The target is a PTS EIIB type-4 domain-containing protein from the Terrabacteria group. The site is a largely nonpolar helix, the loop that follows it, and a neighbouring loop and helix that carry several polar side chains.

Target sequence: MIKLVRLDERLIHGQVAIKWSRQLGINRIVVVNTEASKDIVIQKSLLMASPPNVKVAIKDIESSIKLLNDSRIDSVDVLVIVSEINDLLRITREVKGIQKINIGNYGRIAEKQSDLQRKSYARNLYLYDSEKAMLKEVVETNVPVFYQTIPDDPSVKLSELLKIGEKND

Starting minibinder, 76 residues: GLSEEEIAEKMVEYFQAEEDLSFFIRVYKLLQKTEGLSFEEAARKLQEFLRKEGFKDVTAEEARAFLKHLREKLKQ

Folding the sequences together gives this model.
């Protein structure tokens, strides 16, 4: 079961992966990041940072989609961590059985795409207009999408946070 | 007490509060440097490293539990 797909530009960091894994009863983490999928030192570091009794797979986007659509996923409890909005959108469109989508943090350390600064939509969410448009496409799926950095924080529907569907959207 | 697994979980949680990947990259490099040492010598080196990184309250028991966790994760 794909319990949660989380956008988190810092991958496995802070107490965040542990708290979400504990809350959701996770036994598998799939990290979706092309750079990490090619770098053994990053892979070993992510493994060491993961909770005890949780198996971790580090894959690029193509391999992740293939893995997450494999029928054997139905027998484990999976947290998917994705660092790029483009990859999140692809997963949302191409992976079946996602229970919910979490926006954890993005935009503080993400590579600049222009001389323009990202706009702040929350304490841990900074977006260019193009990135907001991609998250609008994620919201327009039938999968629930919410902003929440840690389980102890209030959960906010992403559509409300980004004012999607309001007259000035 | 806490079991070794419970201690390891608390250690991971504690260090994740400070960190990004750079801390765990430095830990990995320390494990490579200490691979030829006995378990107790490697655990002592890990304890010294963690104290130097600012985690001054790390006990020998905690360092041993954390080293076991790290080695187990690296085998998966």
């Amino acid at each position: 079961m794909i319990k949660l797909v989380r956008l988190d530009e810092r991958l496995i960091h802070g107490q965040v992966a542990i708290k979400w894994s504990r809350q959701l009863g996770i036994n598998r983490i799939v990290v979706v990041n092309t750079e990490a999928s090619k770098d053994i030192v990053i892979q070993k570091s992510l493994l060491m940072a993961s909770p005890p009794n949780v198996k971790v797979a580090i894959k690029d986007i193509e391999s992740s989609i293939k893995l997450l659509n494999d029928s054997r996923i139905d027998s484990v409890d999976v947290l998917v961590i994705v660092s790029e909005i483009n990859d999140l959108l692809r997963i949302t469109r191409e992976v079946k059985g996602i229970q919910k989508i979490n926006i954890g943090n993005y935009g503080r350390i993400a590579e600049k795409q222009s001389d323009l600064q990202r706009k702040s939509y929350a304490r841990n969410l900074y977006l260019y207009d193009s990135e907001k448009a991609m998250l609008k496409e994620v919201v327009e799926t039938n999968v629930p999408v919410f902003y929440q950095t840690i389980p102890d924080d209030p959960s906010v529907k992403l559509s409300e946070l980004l004012k999607i569907g309001e007259k000035n959207d | 007490g806490l079991s070794e697994e419970e201690i390891a979980e608390k250690m991971v949680e504690y260090f994740q509060a400070e960190e990004d990947l750079s801390f765990f990259i430095r830990v990995y490099k320390l494990l490579q440097k200490t691979e030829g040492l006995s378990f107790e010598e490697a655990a002592r080196k890990l304890q010294e490293f963690l104290r130097k990184e600012g985690f001054k309250d790390v006990t020998a028991e905690e360092a041993r539990a954390f080293l076991k966790h790290l080695r187990e994760k690296l085998k998966q």

All structures and binding outcomes here are predicted by computer, not measured. Each step mutates the incumbent, the best design so far, and is judged against it. Target residues are always marked as such, and the others belong to the binder.

## Step 1: F24T+K73V

F24, on helix 2, lies against target S45, M48 and A49. K73, on helix 4, touches target L47 and M48 and hydrogen-bonds to target S50, P51 and V54. How should F24T+K73V rank against the starting design?

Result: Below it in predicted binding. No reliable bound arrangement emerges. Both side chains shrink and may fall short of their partners, but their effects cannot be separated.

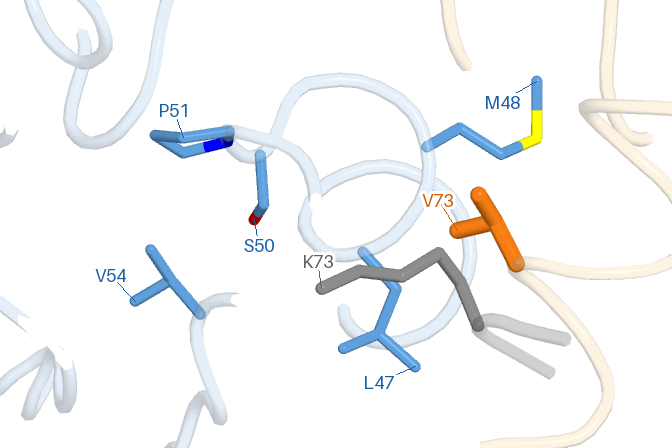
K73V beside target L47, M48, S50, P51 and V54, with the old side chain gray, the new one orange and target residues blue. The close-ups each come from a single predicted structure, whose polar contacts are dashed; the description keeps to bonds found in a majority of the models.

## Step 2: Q16K+K73H

Q16, on helix 1, touches target H13 and hydrogen-bonds to the backbone of target G14 and A49. K73 engages the loop around target S50. Is binding up, down or flat after Q16K+K73H?

Result: Far down, in the prediction. The binder's placement becomes uncertain. Either mutation could disrupt hydrogen bonds to the target's backbone.

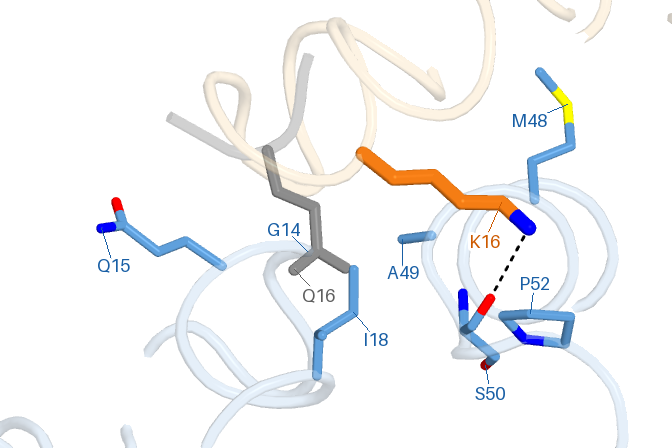
Q16K with target G14, Q15, I18, M48, A49, S50 and P52.

## Step 3: E19R+H69N

E19, in a loop, has no stable partner. H69, on helix 4, touches target P52 and hydrogen-bonds to the backbone of target M48. Should I expect E19R+H69N to leave binding intact or change it?

Result: Change it for the better, as modelled, and both mutations carry forward. R19 grazes target G14, N69 makes no lasting contact, and K73 gains hydrogen bonds to the backbone of target M48 and S50. Other links disappear, including E9's salt bridge with target R22, so the contacts give no clear explanation.

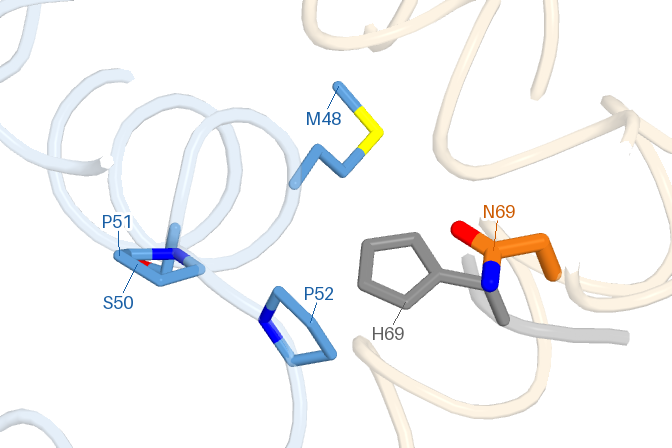
H69N with target M48, S50, P51 and P52.

## Step 4: Q16N

Q16 now rests against target G14 and I18, still bonded to the backbone of target G14 and A49. Could you tell me whether Q16N is likely to hurt the interaction?

Result: No, it is predicted to help, and it joins the incumbent. N16 keeps those hydrogen bonds, though it lets go of target I18 here. The shorter amide may fit this space with less strain.

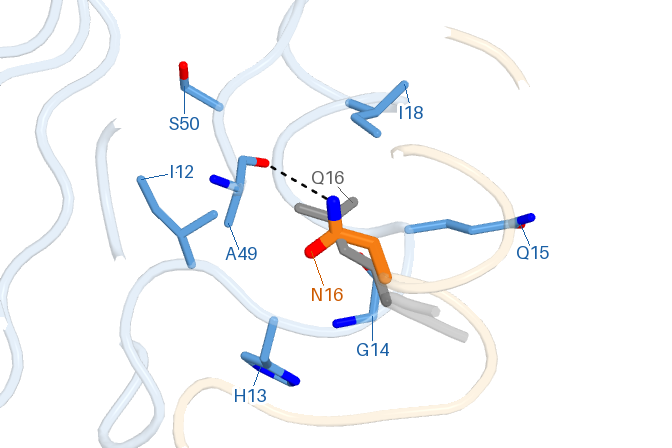
Q16N with target I12, H13, G14, Q15, I18, A49 and S50.

## Step 5: L31M+K73F

L31, on helix 2, only brushes target M48. K73 lies against target L47 and M48 and bonds to the backbone of target S50. Where should L31M+K73F rank against the incumbent?

Result: Far below it in computed binding. The model finds no convincing way to seat the binder. Phenylalanine's side chain cannot donate a hydrogen bond, a plausible cause, although L31M may contribute.

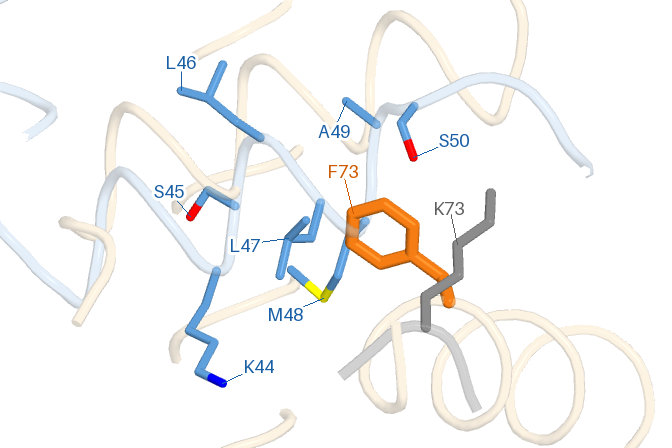
K73F, with the variant laid onto the earlier design's pose, beside target K44 through S50.

## Step 6: Y14R

Y14 sits on helix 1 without a persistent target contact. Up, down or flat: binding after Y14R?

Result: Up, by prediction, so Y14R is kept. R14 has no persistent partner either, and the contacts do not explain the gain. An effect on the binder's own helix or surface charge is possible.

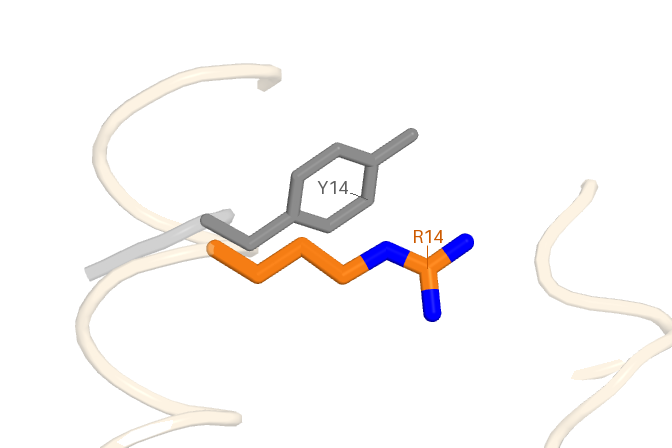
Y14R, with no target residue close enough to be drawn.

## Step 7: F24H+L31V

F24 covers target S45, M48 and A49, while L31 just reaches target M48. Should I expect F24H+L31V to preserve binding or alter it?

Result: Alter it, with a large predicted loss. V31 still skims target M48, but H24 and K73 lose that residue, and L21 loses target L46. The smaller, more polar ring probably suits this nonpolar patch poorly, though it is not tested alone.

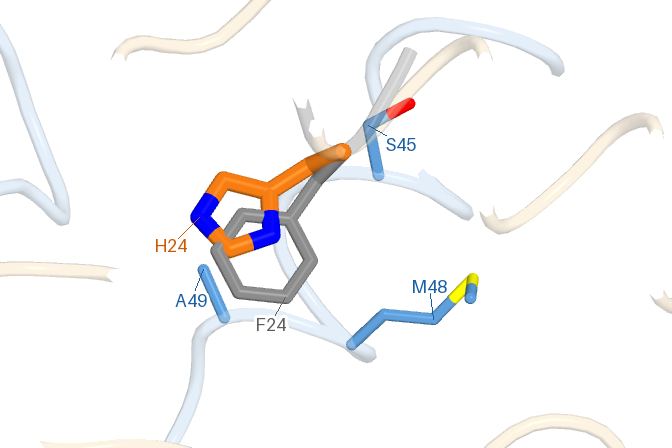
F24H with target S45, M48 and A49.

## Step 8: V27I

V27, on helix 2, leans against target M48. Is V27I likely to hurt the interaction?

Result: No, predicted binding stays about the same, and the incumbent keeps V27. I27 touches the same methionine, while N16 shifts its contacts. The extra methyl group seems to fit without adding anything useful.

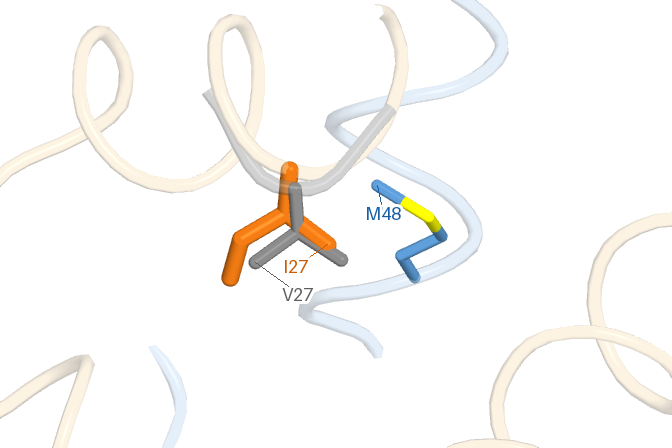
V27I with target M48.

## Step 9: F24M+L70W

L70, on helix 4, meets target M48, as does F24, which also reaches target S45 and A49. How should F24M+L70W rank against the incumbent?

Result: Far below it in modelled binding. M24, W70 and now F66 all touch target M48, but position 24 loses its other partners and K73 loses its bond to target S50. The missing ring at 24, crowding by tryptophan, or both may be responsible.

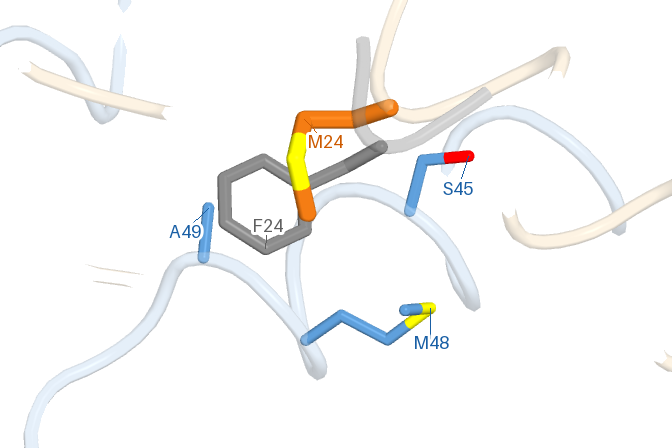
F24M with target S45, M48 and A49.

## Step 10: N69H+K73R

N69 has no regular partner. K73 touches target M48 and bonds to the backbone of target S50. Does binding go up, go down or stay flat after N69H+K73R?

Result: Up, as computed, and the pair carries forward. The restored H69 meets target P52, as does V12. R73 lies along target L47 and hydrogen-bonds to the backbone of target L47, P51 and V54. Arginine's broad guanidinium group plausibly suits this cluster of carbonyls, but the gain belongs to the pair.

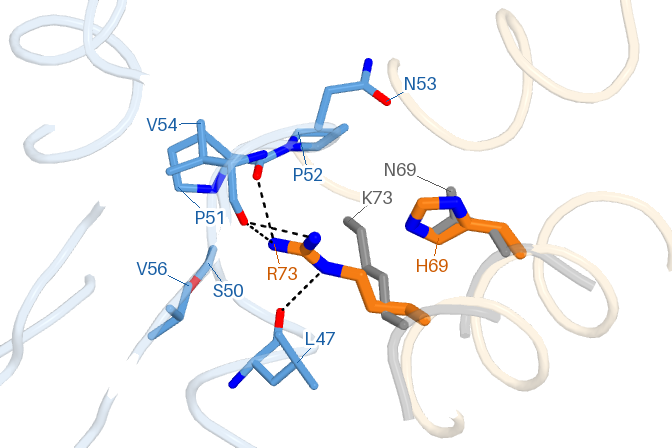
N69H+K73R with target L47, S50, P51, P52, N53, V54 and V56.

## Step 11: A17G+F24Q

A17, on helix 1, touches target Q15, and F24 sits over target S45, M48 and A49. Should I expect A17G+F24Q to leave binding intact or change it?

Result: Change it, much for the worse in the prediction. G17 makes only glancing contacts. Q24 bonds to the backbone of target I12 but leaves target S45 and M48. Lost nonpolar contact probably matters, and glycine may also loosen the helix.

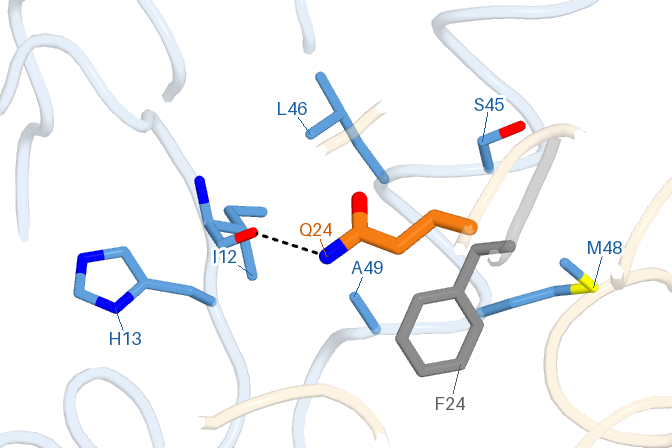
F24Q with target I12, H13, S45, L46, M48 and A49.

## Step 12: E13Y+L21Y

E13, on helix 1, contacts target Q15 and I18 and forms a salt bridge with target R22. L21, on helix 2, touches target S45 and L46. Could you say whether E13Y+L21Y is likely to hurt binding?

Result: Yes, it is predicted to hurt badly. Y13 stays against target Q15 and I18 without the salt bridge, Y21 trades target S45 for target I42, and N16 loses hydrogen bonds. Lost charge pairing and added bulk are both plausible causes.

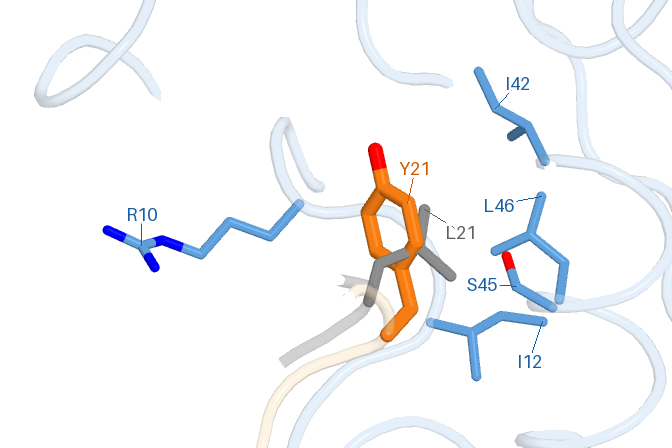
L21Y with target R10, I12, I42, S45 and L46.

## Step 13: I25Q

I25, on helix 2, rests on target V41, and its backbone hydrogen-bonds to target S45. Where should I25Q rank against the incumbent?

Result: Far below it in expected binding. Q25 keeps both contacts, but V12, E13 and N16 lose some of theirs. A polar amide is probably a poor partner for valine, and may subtly shift the binder.

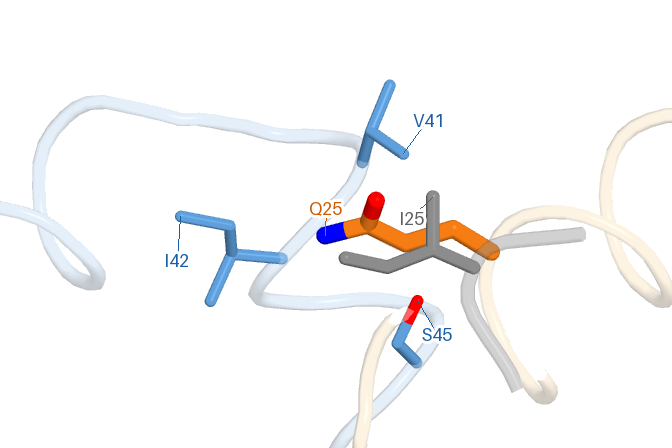
I25Q with target V41, I42 and S45.

## Step 14: E9I+D20Y

E9, on helix 1, touches target P52 and hydrogen-bonds to target N53. D20, in a loop, grazes target R10. Up, down or flat: binding after E9I+D20Y?

Result: Sharply down, as modelled. I9 keeps target P52 but loses the hydrogen bond, and Y20 settles against target R10. Removing acidic groups near target R10 and R22 may cost electrostatic attraction, though neither mutation is isolated.

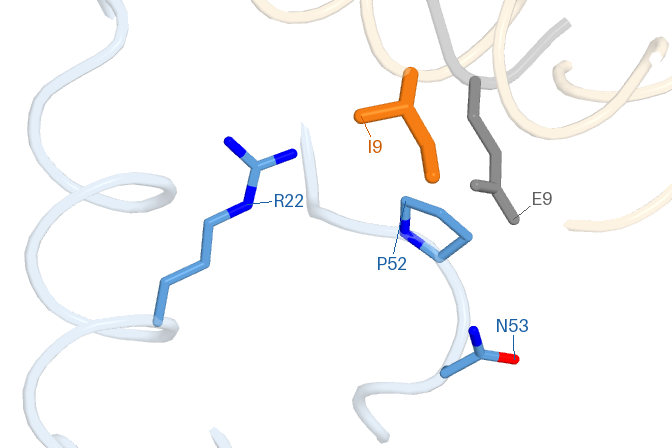
E9I with target R22, P52 and N53.

## Step 15: F24Q

F24 presents its ring to target S45, M48 and A49. Should I expect F24Q on its own to preserve binding or change it?

Result: Change it, with a steep predicted decline. Q24 touches target S45 and A49 and again bonds to the backbone of target I12, but misses target M48. This mutation is damaging even without A17G, which suggests that a new hydrogen bond cannot replace the ring's nonpolar fit.

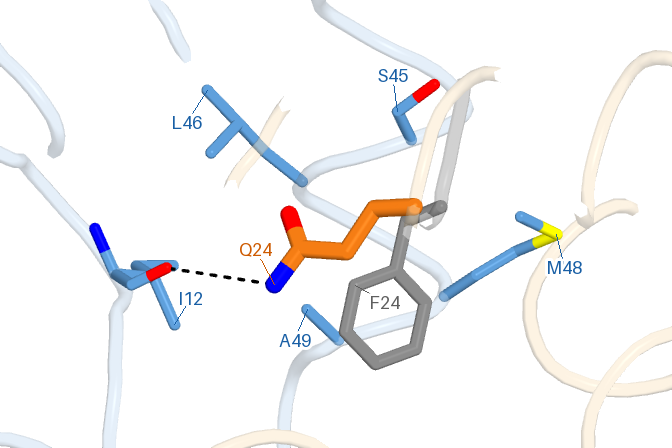
F24Q with target I12, S45, L46, M48 and A49.

## Step 16: I25Y

I25 meets target V41 and bonds through its backbone to target S45. Is I25Y likely to harm the interaction?

Result: Yes, severely, according to the prediction. Y25 retains both contacts, and E9 even gains a salt bridge with target R22, so the contacts leave the loss unexplained. Taken with I25Q, it suggests a need for a compact, nonpolar side chain.

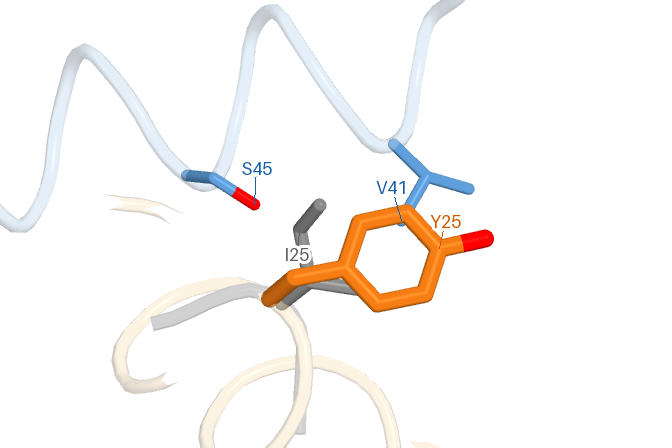
I25Y with target V41 and S45.

## Step 17: E13Y+F24I

E13 pairs with target R22 and contacts target Q15 and I18, while F24 spans target S45, M48 and A49. How should E13Y+F24I rank against the incumbent?

Result: Far below it in predicted binding. Y13 reaches target K19 but gives up the salt bridge, I24 misses target A49, and N16 loses hydrogen bonds. Both charge and shape may matter, but their shares are unknown.

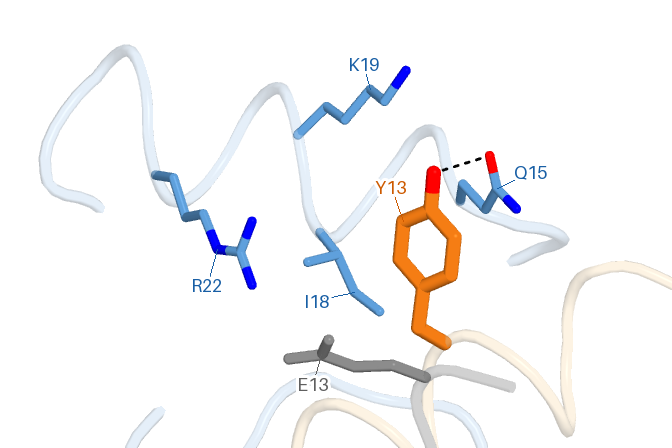
E13Y with target Q15, I18, K19 and R22.

## Which design ranks highest?

The incumbent from step 10 does. It carries Y14R+Q16N+E19R+K73R, with position 69 back at histidine. Its predicted binding is far better than the starting design's, and its interface is modelled with confidence.

Final sequence: GLSEEEIAEKMVERFNAERDLSFFIRVYKLLQKTEGLSFEEAARKLQEFLRKEGFKDVTAEEARAFLKHLRERLKQ

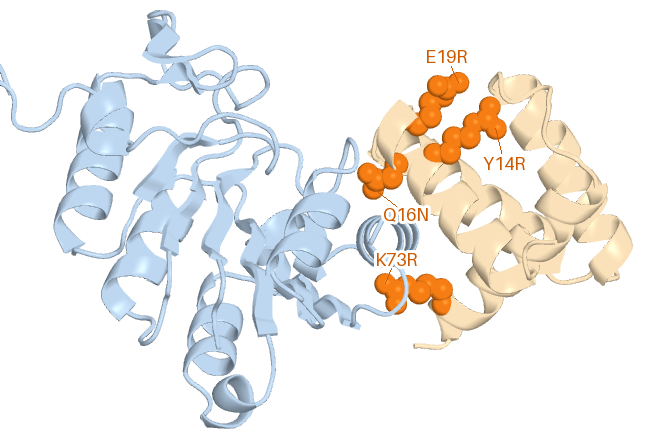
The whole final complex, with the target pale blue, the binder pale orange and the side chains that differ from the start as orange spheres.

## What does this target want from a binder?

The predictions favor a nonpolar face against the helix bearing target V41, S45, M48 and A49, supplied by L21, F24, I25, V27, Y28, L70 and L74. Single mutations most clearly support phenylalanine at 24 and a compact nonpolar residue at 25. Position 27 accepts valine or isoleucine.

Around that face, they favor hydrogen-bond donors aimed at the target's backbone: a short amide at 16, and arginine at 73, tested together with histidine at 69. Acidic E9 and E13 complement target N53 and R22, though the evidence comes from paired mutations. Arginine at 14 helps for unclear reasons, and arginine at 19 is never tested alone.

The predictions argue against polar replacements at 24 and polar or bulky ones at 25. Less certainly, because other mutations accompany them, they also argue against methionine or isoleucine at 24, lysine at 16, tyrosine at 13, and valine, histidine or phenylalanine at 73.